# A nanobody against a Flavobacteriaceae protein tyrosine phosphatase

The starting design is a nanobody set against helices and a strand of a Flavobacteriaceae protein tyrosine phosphatase. All structures and binding effects here are inferred by computation, not observed.

Target: MSEQPSKKEFYRLEDFGIKTILNFRRLKDDAKKAKGTQLQLEHLPLKAAEINEKDIITGLQIINTAQKPILIHCWHGSDRTGVMTAAYRIVFENWSKEDAIKEFRRPEFGYHEKWYPNLVDLLNDLDVTKIRDELGL

Starting nanobody: QVQLQESGGGLVEAGGSLRLSCLGSGLAFRLFITGWFRQAPGKEREFVASISRSDGSTNYADSVKGRFTISRDNAKNTVYLQMSSLKPEDTAVYYCAGVSFGQLLVWGQGTQVTVSS

Structure prediction before any mutation:
Amino acid sequence: MSEQPSKKEFYRLEDFGIKTILNFRRLKDDAKKAKGTQLQLEHLPLKAAEINEKDIITGLQIINTAQKPILIHCWHGSDRTGVMTAAYRIVFENWSKEDAIKEFRRPEFGYHEKWYPNLVDLLNDLDVTKIRDELGL
Amino acid sequence: QVQLQESGGGLVEAGGSLRLSCLGSGLAFRLFITGWFRQAPGKEREFVASISRSDGSTNYADSVKGRFTISRDNAKNTVYLQMSSLKPEDTAVYYCAGVSFGQLLVWGQGTQVTVSS
């Protein structure tokens, strides 16, 4: 299980060169622990079981406009982070849906497909042309 | 899973040189920043250097600028720290660290560097 990073870990991320952190947890406590850093903090609360295409568009817009390098995370595994990464591959890097889903399913990511099969369905159902238009791509 | 393995530590005289290596395996190809921290006895772990995978840009702690050089070999999935003009205050356990899209800092096990006067 992921834990919220300590205050020391936020300073280490800043030292390492991270500029923006995008947090998908429903808890909004990054601001307190990242206090004193120059990190740009973005928060998009997501429930893995309920993520929809509008959520994907919102997350990708945050990633597209944020100061880079950006770190995205969700503290409790990789489901939300993984599906957003896959969407980024499809929309920004022109990966096929098949290739992006294959990466998302690699065991190293820890995707809980048994619990959240909706995430693969979401990726298959993305309207990539619409999403690119909405992002100005 | 990202796995990082350091090597190249040891005992060296002040003014000498060492080259540390950090071999990445597993999902290490996804690290977009890799680098080094160090921890001296009784002190907190401190940043040393980092390198971006995409454009090779580097960042250094002030205490090591001009003496240490970070570099990478993407074909070998390895990041190097060339240390020169070593001082006793460089004595520490050196940890390789990395960040990938969606993962916080991942750490190697560390390699001891000891600089004798």

Numbering is sequential along each chain, without an antibody scheme. The binder's Ile33, Phe37, Phe47, Ser50, Ala97, Val99 and Leu105 surround target Phe16. Its CDR3 reaches target Ile72, while its Arg30 and Glu44 form salt bridges with target Glu103 and Lys8. Each step modifies the working design, the best so far.

## G35D and N59A

With G35D and N59A, computed binding goes down sharply, and no reliable pose emerges. The binder's Gly35 (CDR1) lies just beside target Phe16, where a charged aspartate is probably hard to bury. Alanine also cannot make the hydrogen bond from Asn59 (CDR2) to target Asp15's backbone. Either change could be responsible.

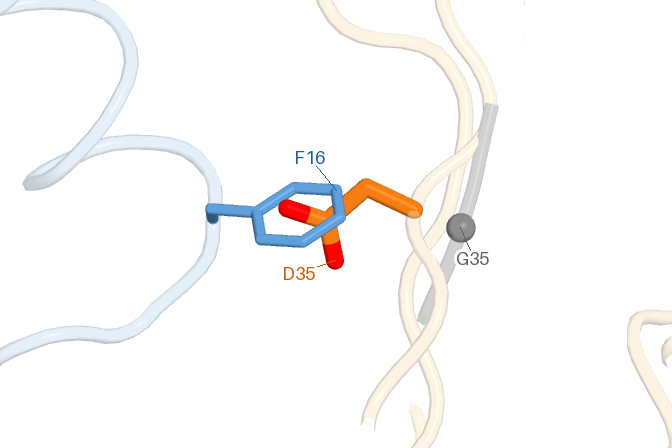
G35D near target Phe16, laid onto the earlier pose, with the old side chain gray, the new one orange and the target blue. Dashes in these pictures mark polar contacts in a single prediction; the discussion ignores those that don't recur across predictions.

## V99A and G102E

The CDR3 substitutions V99A and G102E score level with the working design, which stays. Ala99 still touches target Phe16. Glu102 trades glycine's backbone hydrogen bond with target Ile72 for contact with target Phe109.

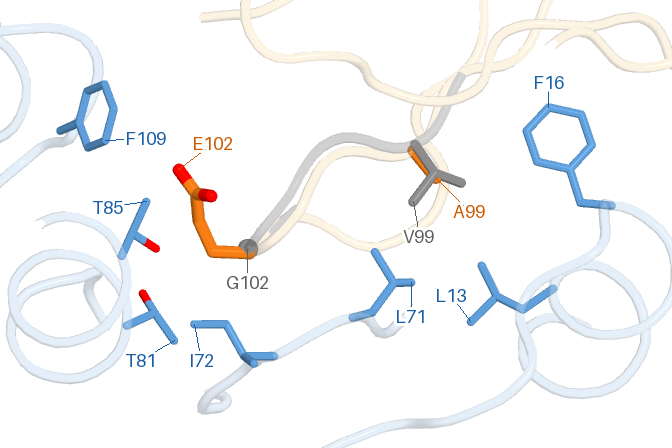
V99A and G102E with target Phe16, Ile72 and Phe109.

## L27I, F32L and S50N

L27I, F32L and S50N together score far below the working design, leaving the pose uncertain. In CDR1, Leu27 had rested against target Glu108, and Phe32 against target Ile18 and Pro69. Ser50 (CDR2) had hydrogen-bonded to target Phe16's backbone. Losing the ring or crowding Phe16 with asparagine could each contribute.

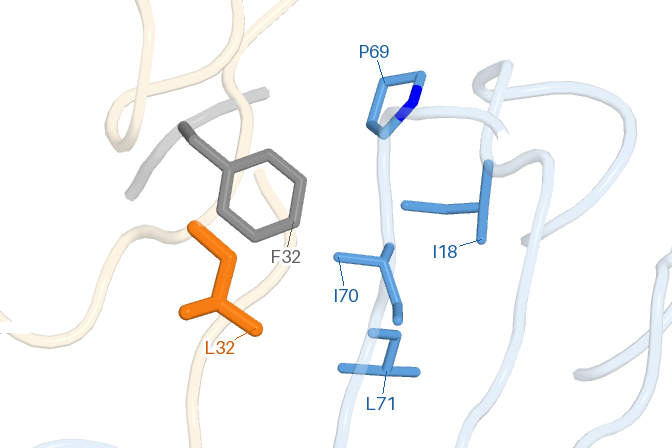
F32L beside target Ile18 and Pro69.

## I33R, G102S and L105F

I33R, G102S and L105F send computed binding up by a large margin, and all are carried forward. Arg33 (CDR1) gives up isoleucine's contacts with target Ile18 and Pro69 but hydrogen-bonds to target Phe16's backbone. In CDR3, Ser102 touches target Ile72 without glycine's backbone bond. Phe105 keeps leucine's contacts with target Arg12, Leu13 and Phe16 and adds Glu9. Broader coverage of this helix and the new hydrogen bond are plausible reasons, though neither is isolated.

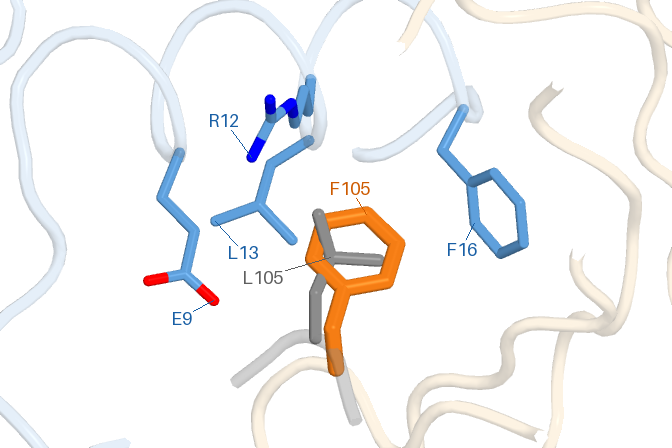
L105F against target Glu9, Arg12, Leu13 and Phe16.

## R30S, F101L and S102G

After R30S, F101L and S102G, computed binding goes down steeply and the placement becomes unreliable. Serine cannot keep Arg30's salt bridge to target Glu103. Leucine replaces a ring that lay among target Ile63, Ile70, Ile72, Thr85 and Tyr88, and glycine removes the side chain touching Ile72. The effects cannot be separated.

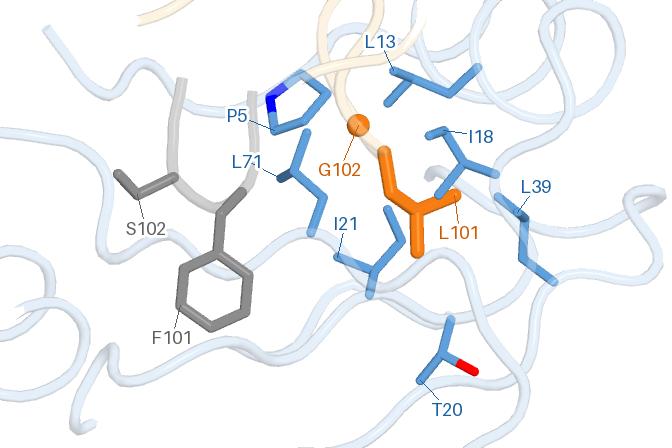
F101L and S102G laid onto the earlier pose, with target Leu13, Ile18 and Leu71.

## S100T and F101Y

The CDR3 pair S100T and F101Y scores below the working design. Thr100, like serine, only grazes target Leu71. Tyr101 loses phenylalanine's close packing and its backbone hydrogen bond with target Ile72, perhaps because a hydroxyl suits this largely nonpolar site poorly.

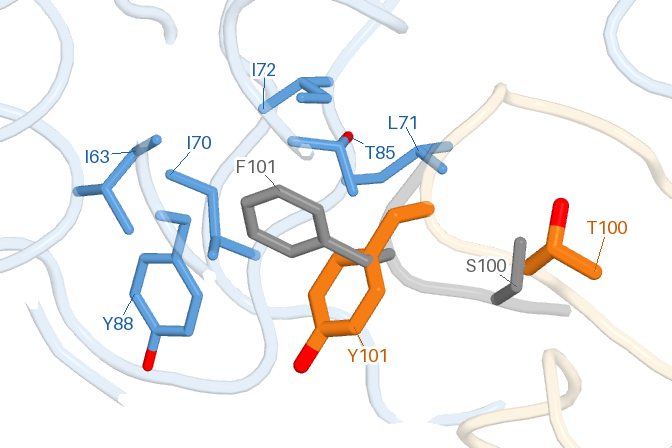
S100T and F101Y near target Leu71, Ile72 and Tyr88.

## F101I and L104S

With F101I and L104S, computed binding goes up, and both join the working design. Ile101 keeps the backbone bond to target Ile72 and nonpolar contact with Ile72 and Tyr88, so a ring seems unnecessary. Ser104 only skims the target, where leucine had leaned on Pro5, Leu13 and Leu71. The binder's Ser102 shifts to target Thr85. The contacts alone do not explain the gain.

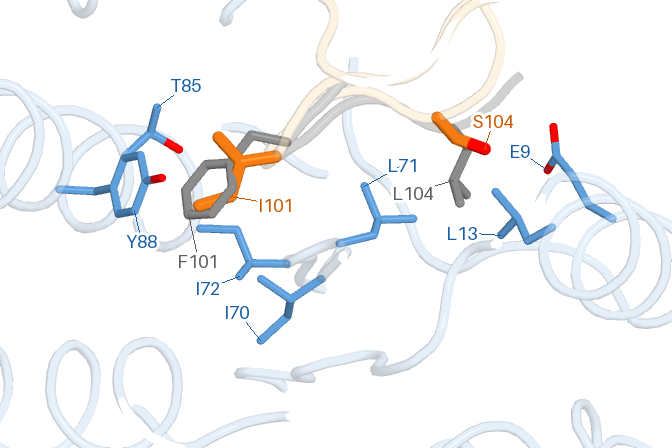
F101I and L104S with target Leu13, Leu71, Ile72 and Tyr88.

## I101H and S104A

I101H with S104A scores far below the working design. His101 retains the backbone bond to target Ile72 and adds a hydrogen bond to Ile70's backbone, but loses isoleucine's packing against Ile72 and Tyr88. Ala104 has no hydroxyl and merely brushes target Leu71. Polar bonding may be a poor replacement for nonpolar contact at 101.

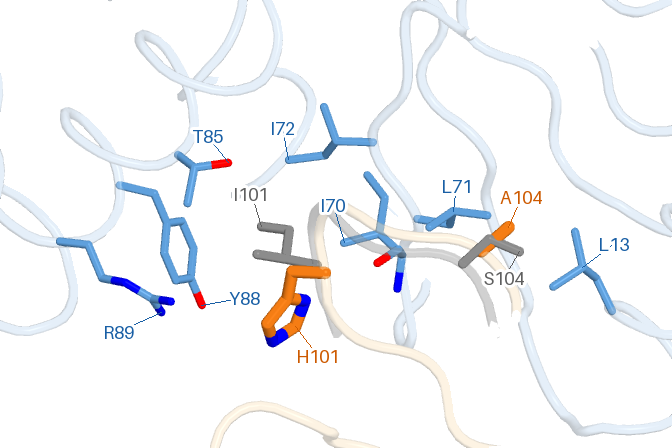
I101H and S104A near target Ile70, Leu71, Ile72 and Tyr88.

## A28D and Q103R

Computed binding goes up with A28D and Q103R, and both are kept. Position 28 (CDR1) has no lasting target contact before or after. Gln103 (CDR3) had grazed target Leu71, and arginine also brushes Met1, Ser2 and Phe109. Elsewhere, the binder's Leu31 settles against target Arg89 and Trp95, while its Arg30 leaves the repulsive neighborhood of Arg89 and its Arg53 enters it. The benefit may be indirect.

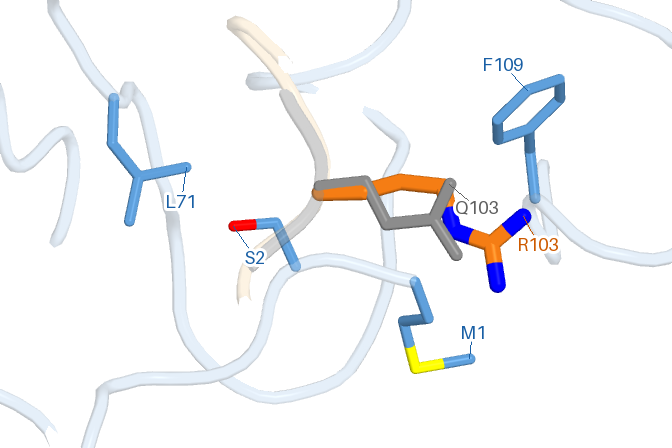
Q103R with target Met1, Ser2, Leu71 and Phe109.

## L31R and S102Y

L31R and S102Y bring computed binding down. Arg31 (CDR1) forms a salt bridge with target Glu93, but the binder's Arg53 loses its own bridge to that residue. Arg31 also gives up leucine's contact with target Trp95 and puts positive charge beside target Arg89, a likely cost. Tyr102 keeps the contact with target Thr85 and adds Phe109.

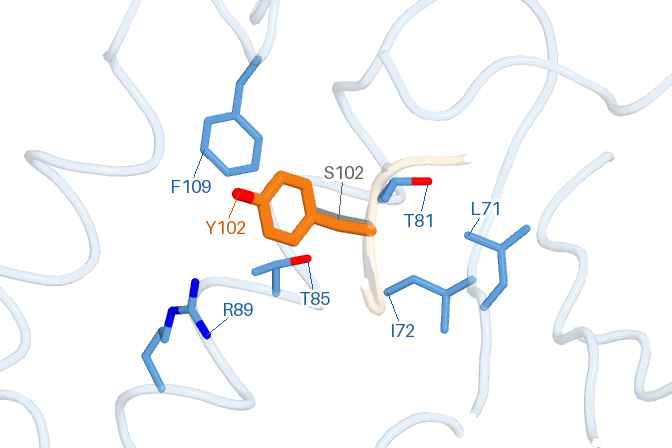
S102Y beside target Thr85 and Phe109.

## S50A and R103Q

S50A and R103Q leave computed binding about unchanged and are not adopted. Ala50 still touches target Phe16 but loses the hydrogen bond to its backbone, and the bond from binder Asn59 to target Asp15 also disappears. Gln103, like arginine, makes only glancing contacts. Neither these bonds nor Arg103 appears essential.

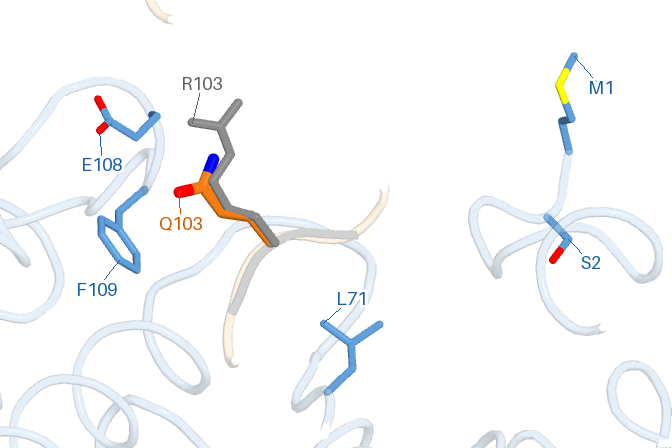
R103Q near target Leu71, Glu108 and Phe109.

## T34L and G35V

The CDR1 substitutions T34L and G35V score far below the working design and yield no dependable pose. Both original residues lie at the fringe of target Phe16. A branched side chain replacing glycine may crowd that ring, although Leu34 could contribute too.

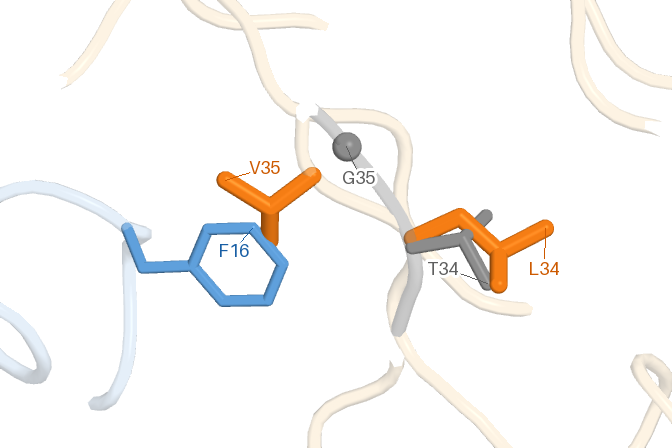
T34L and G35V laid onto the earlier pose, beside target Phe16.

## R53Y, G98A and S102G

R53Y, G98A and S102G score about even with the working design, which is retained. Tyr53 (CDR2) loses both arginine's salt bridge with target Glu93 and its repulsion from target Arg89, effects that may cancel. Ala98, like glycine, hardly reaches target Phe16. Gly102 exchanges contact with target Thr85 for a backbone hydrogen bond to target Ser2.

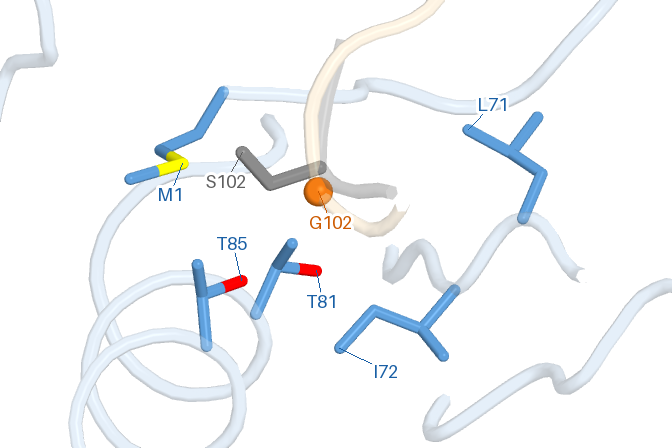
S102G with target Met1, Ile72 and Thr85.

## V99K and S102T

With V99K and S102T, computed binding goes down heavily and no trustworthy pose remains. Val99 had sat among target Leu13, Phe16 and Ile18, a nonpolar patch where lysine's charge is probably costly. Thr102 adds a methyl group where serine met target Thr85. It seems the lesser suspect, since even glutamate was tolerated there earlier.

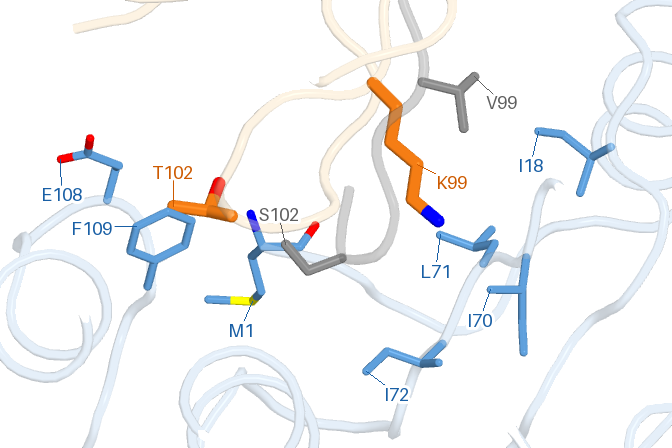
V99K and S102T laid onto the earlier pose, with target Ile18, Leu71 and Ile72.

## G35A, S50T and S104T

G35A, S50T and S104T score far below the working design, with the binder's position unresolved. Each adds a methyl group: at 35 and 50 beside target Phe16, and at 104 where serine now hydrogen-bonds to target Glu9. Crowding around Phe16 would fit the earlier results with larger residues at 35 and 50, though none was tested alone.

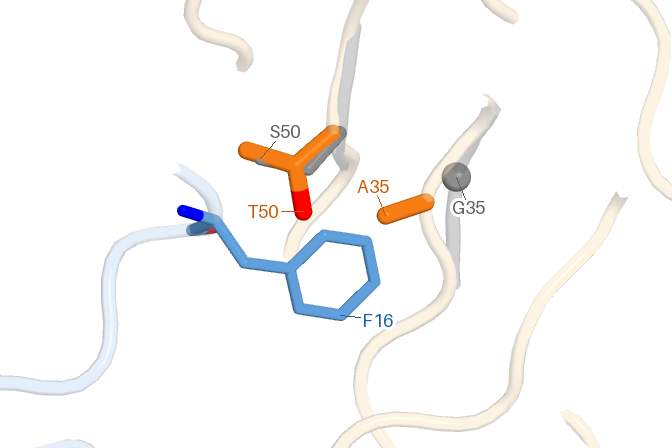
G35A and S50T laid onto the earlier pose, beside target Phe16.

## T34W and G98Q

T34W and G98Q lower computed binding. Although larger, Trp34 (CDR1) and Gln98 (CDR3) still only graze target Phe16. The binder's Leu31 loses target Arg89 and Trp95, and its Arg30 returns near Arg89, suggesting that the added bulk shifts CDR1.

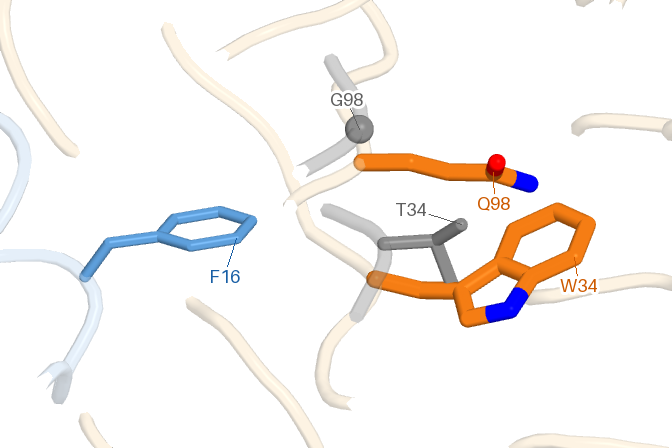
T34W and G98Q near target Phe16.

## The final design

The best design carries A28D, I33R, F101I, G102S, Q103R, L104S and L105F. Its computed binding is far above the start's, and its interface is predicted with confidence.

Final nanobody: QVQLQESGGGLVEAGGSLRLSCLGSGLDFRLFRTGWFRQAPGKEREFVASISRSDGSTNYADSVKGRFTISRDNAKNTVYLQMSSLKPEDTAVYYCAGVSISRSFVWGQGTQVTVSS

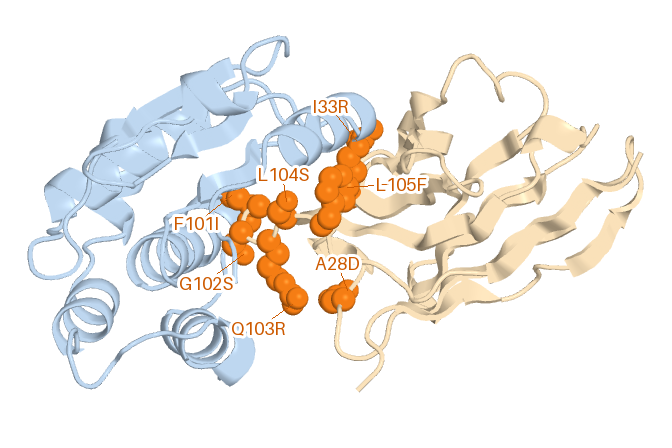
The final complex, with the target pale blue, the binder pale orange and side chains that differ from the start as orange spheres.

## What this target wants

The predictions favor a close, mostly nonpolar enclosure of target Phe16 by the binder's Phe37, Phe47, Ala97, Val99 and Phe105, with Arg33 bonding to its backbone. They favor glycine at binder position 35, serine or alanine at 50, and a small nonpolar residue at 99.

At the target's strand, they favor a hydrophobic residue at binder position 101, ideally isoleucine, that touches target Ile72 and Tyr88 and pairs with Ile72's backbone. Around the edges, the binder's Leu31 meets target Arg89 and Trp95, its Ser104 bonds to target Glu9, and its Glu44 pairs with target Lys8. Binder positions 53, 102 and 103 appear more forgiving.

The predictions disfavor bulk at binder positions 34 and 35, anything larger than serine at 50, positive charge at 31 or 99, and polar rings at 101. Because every substitution came with others, these preferences remain inferences.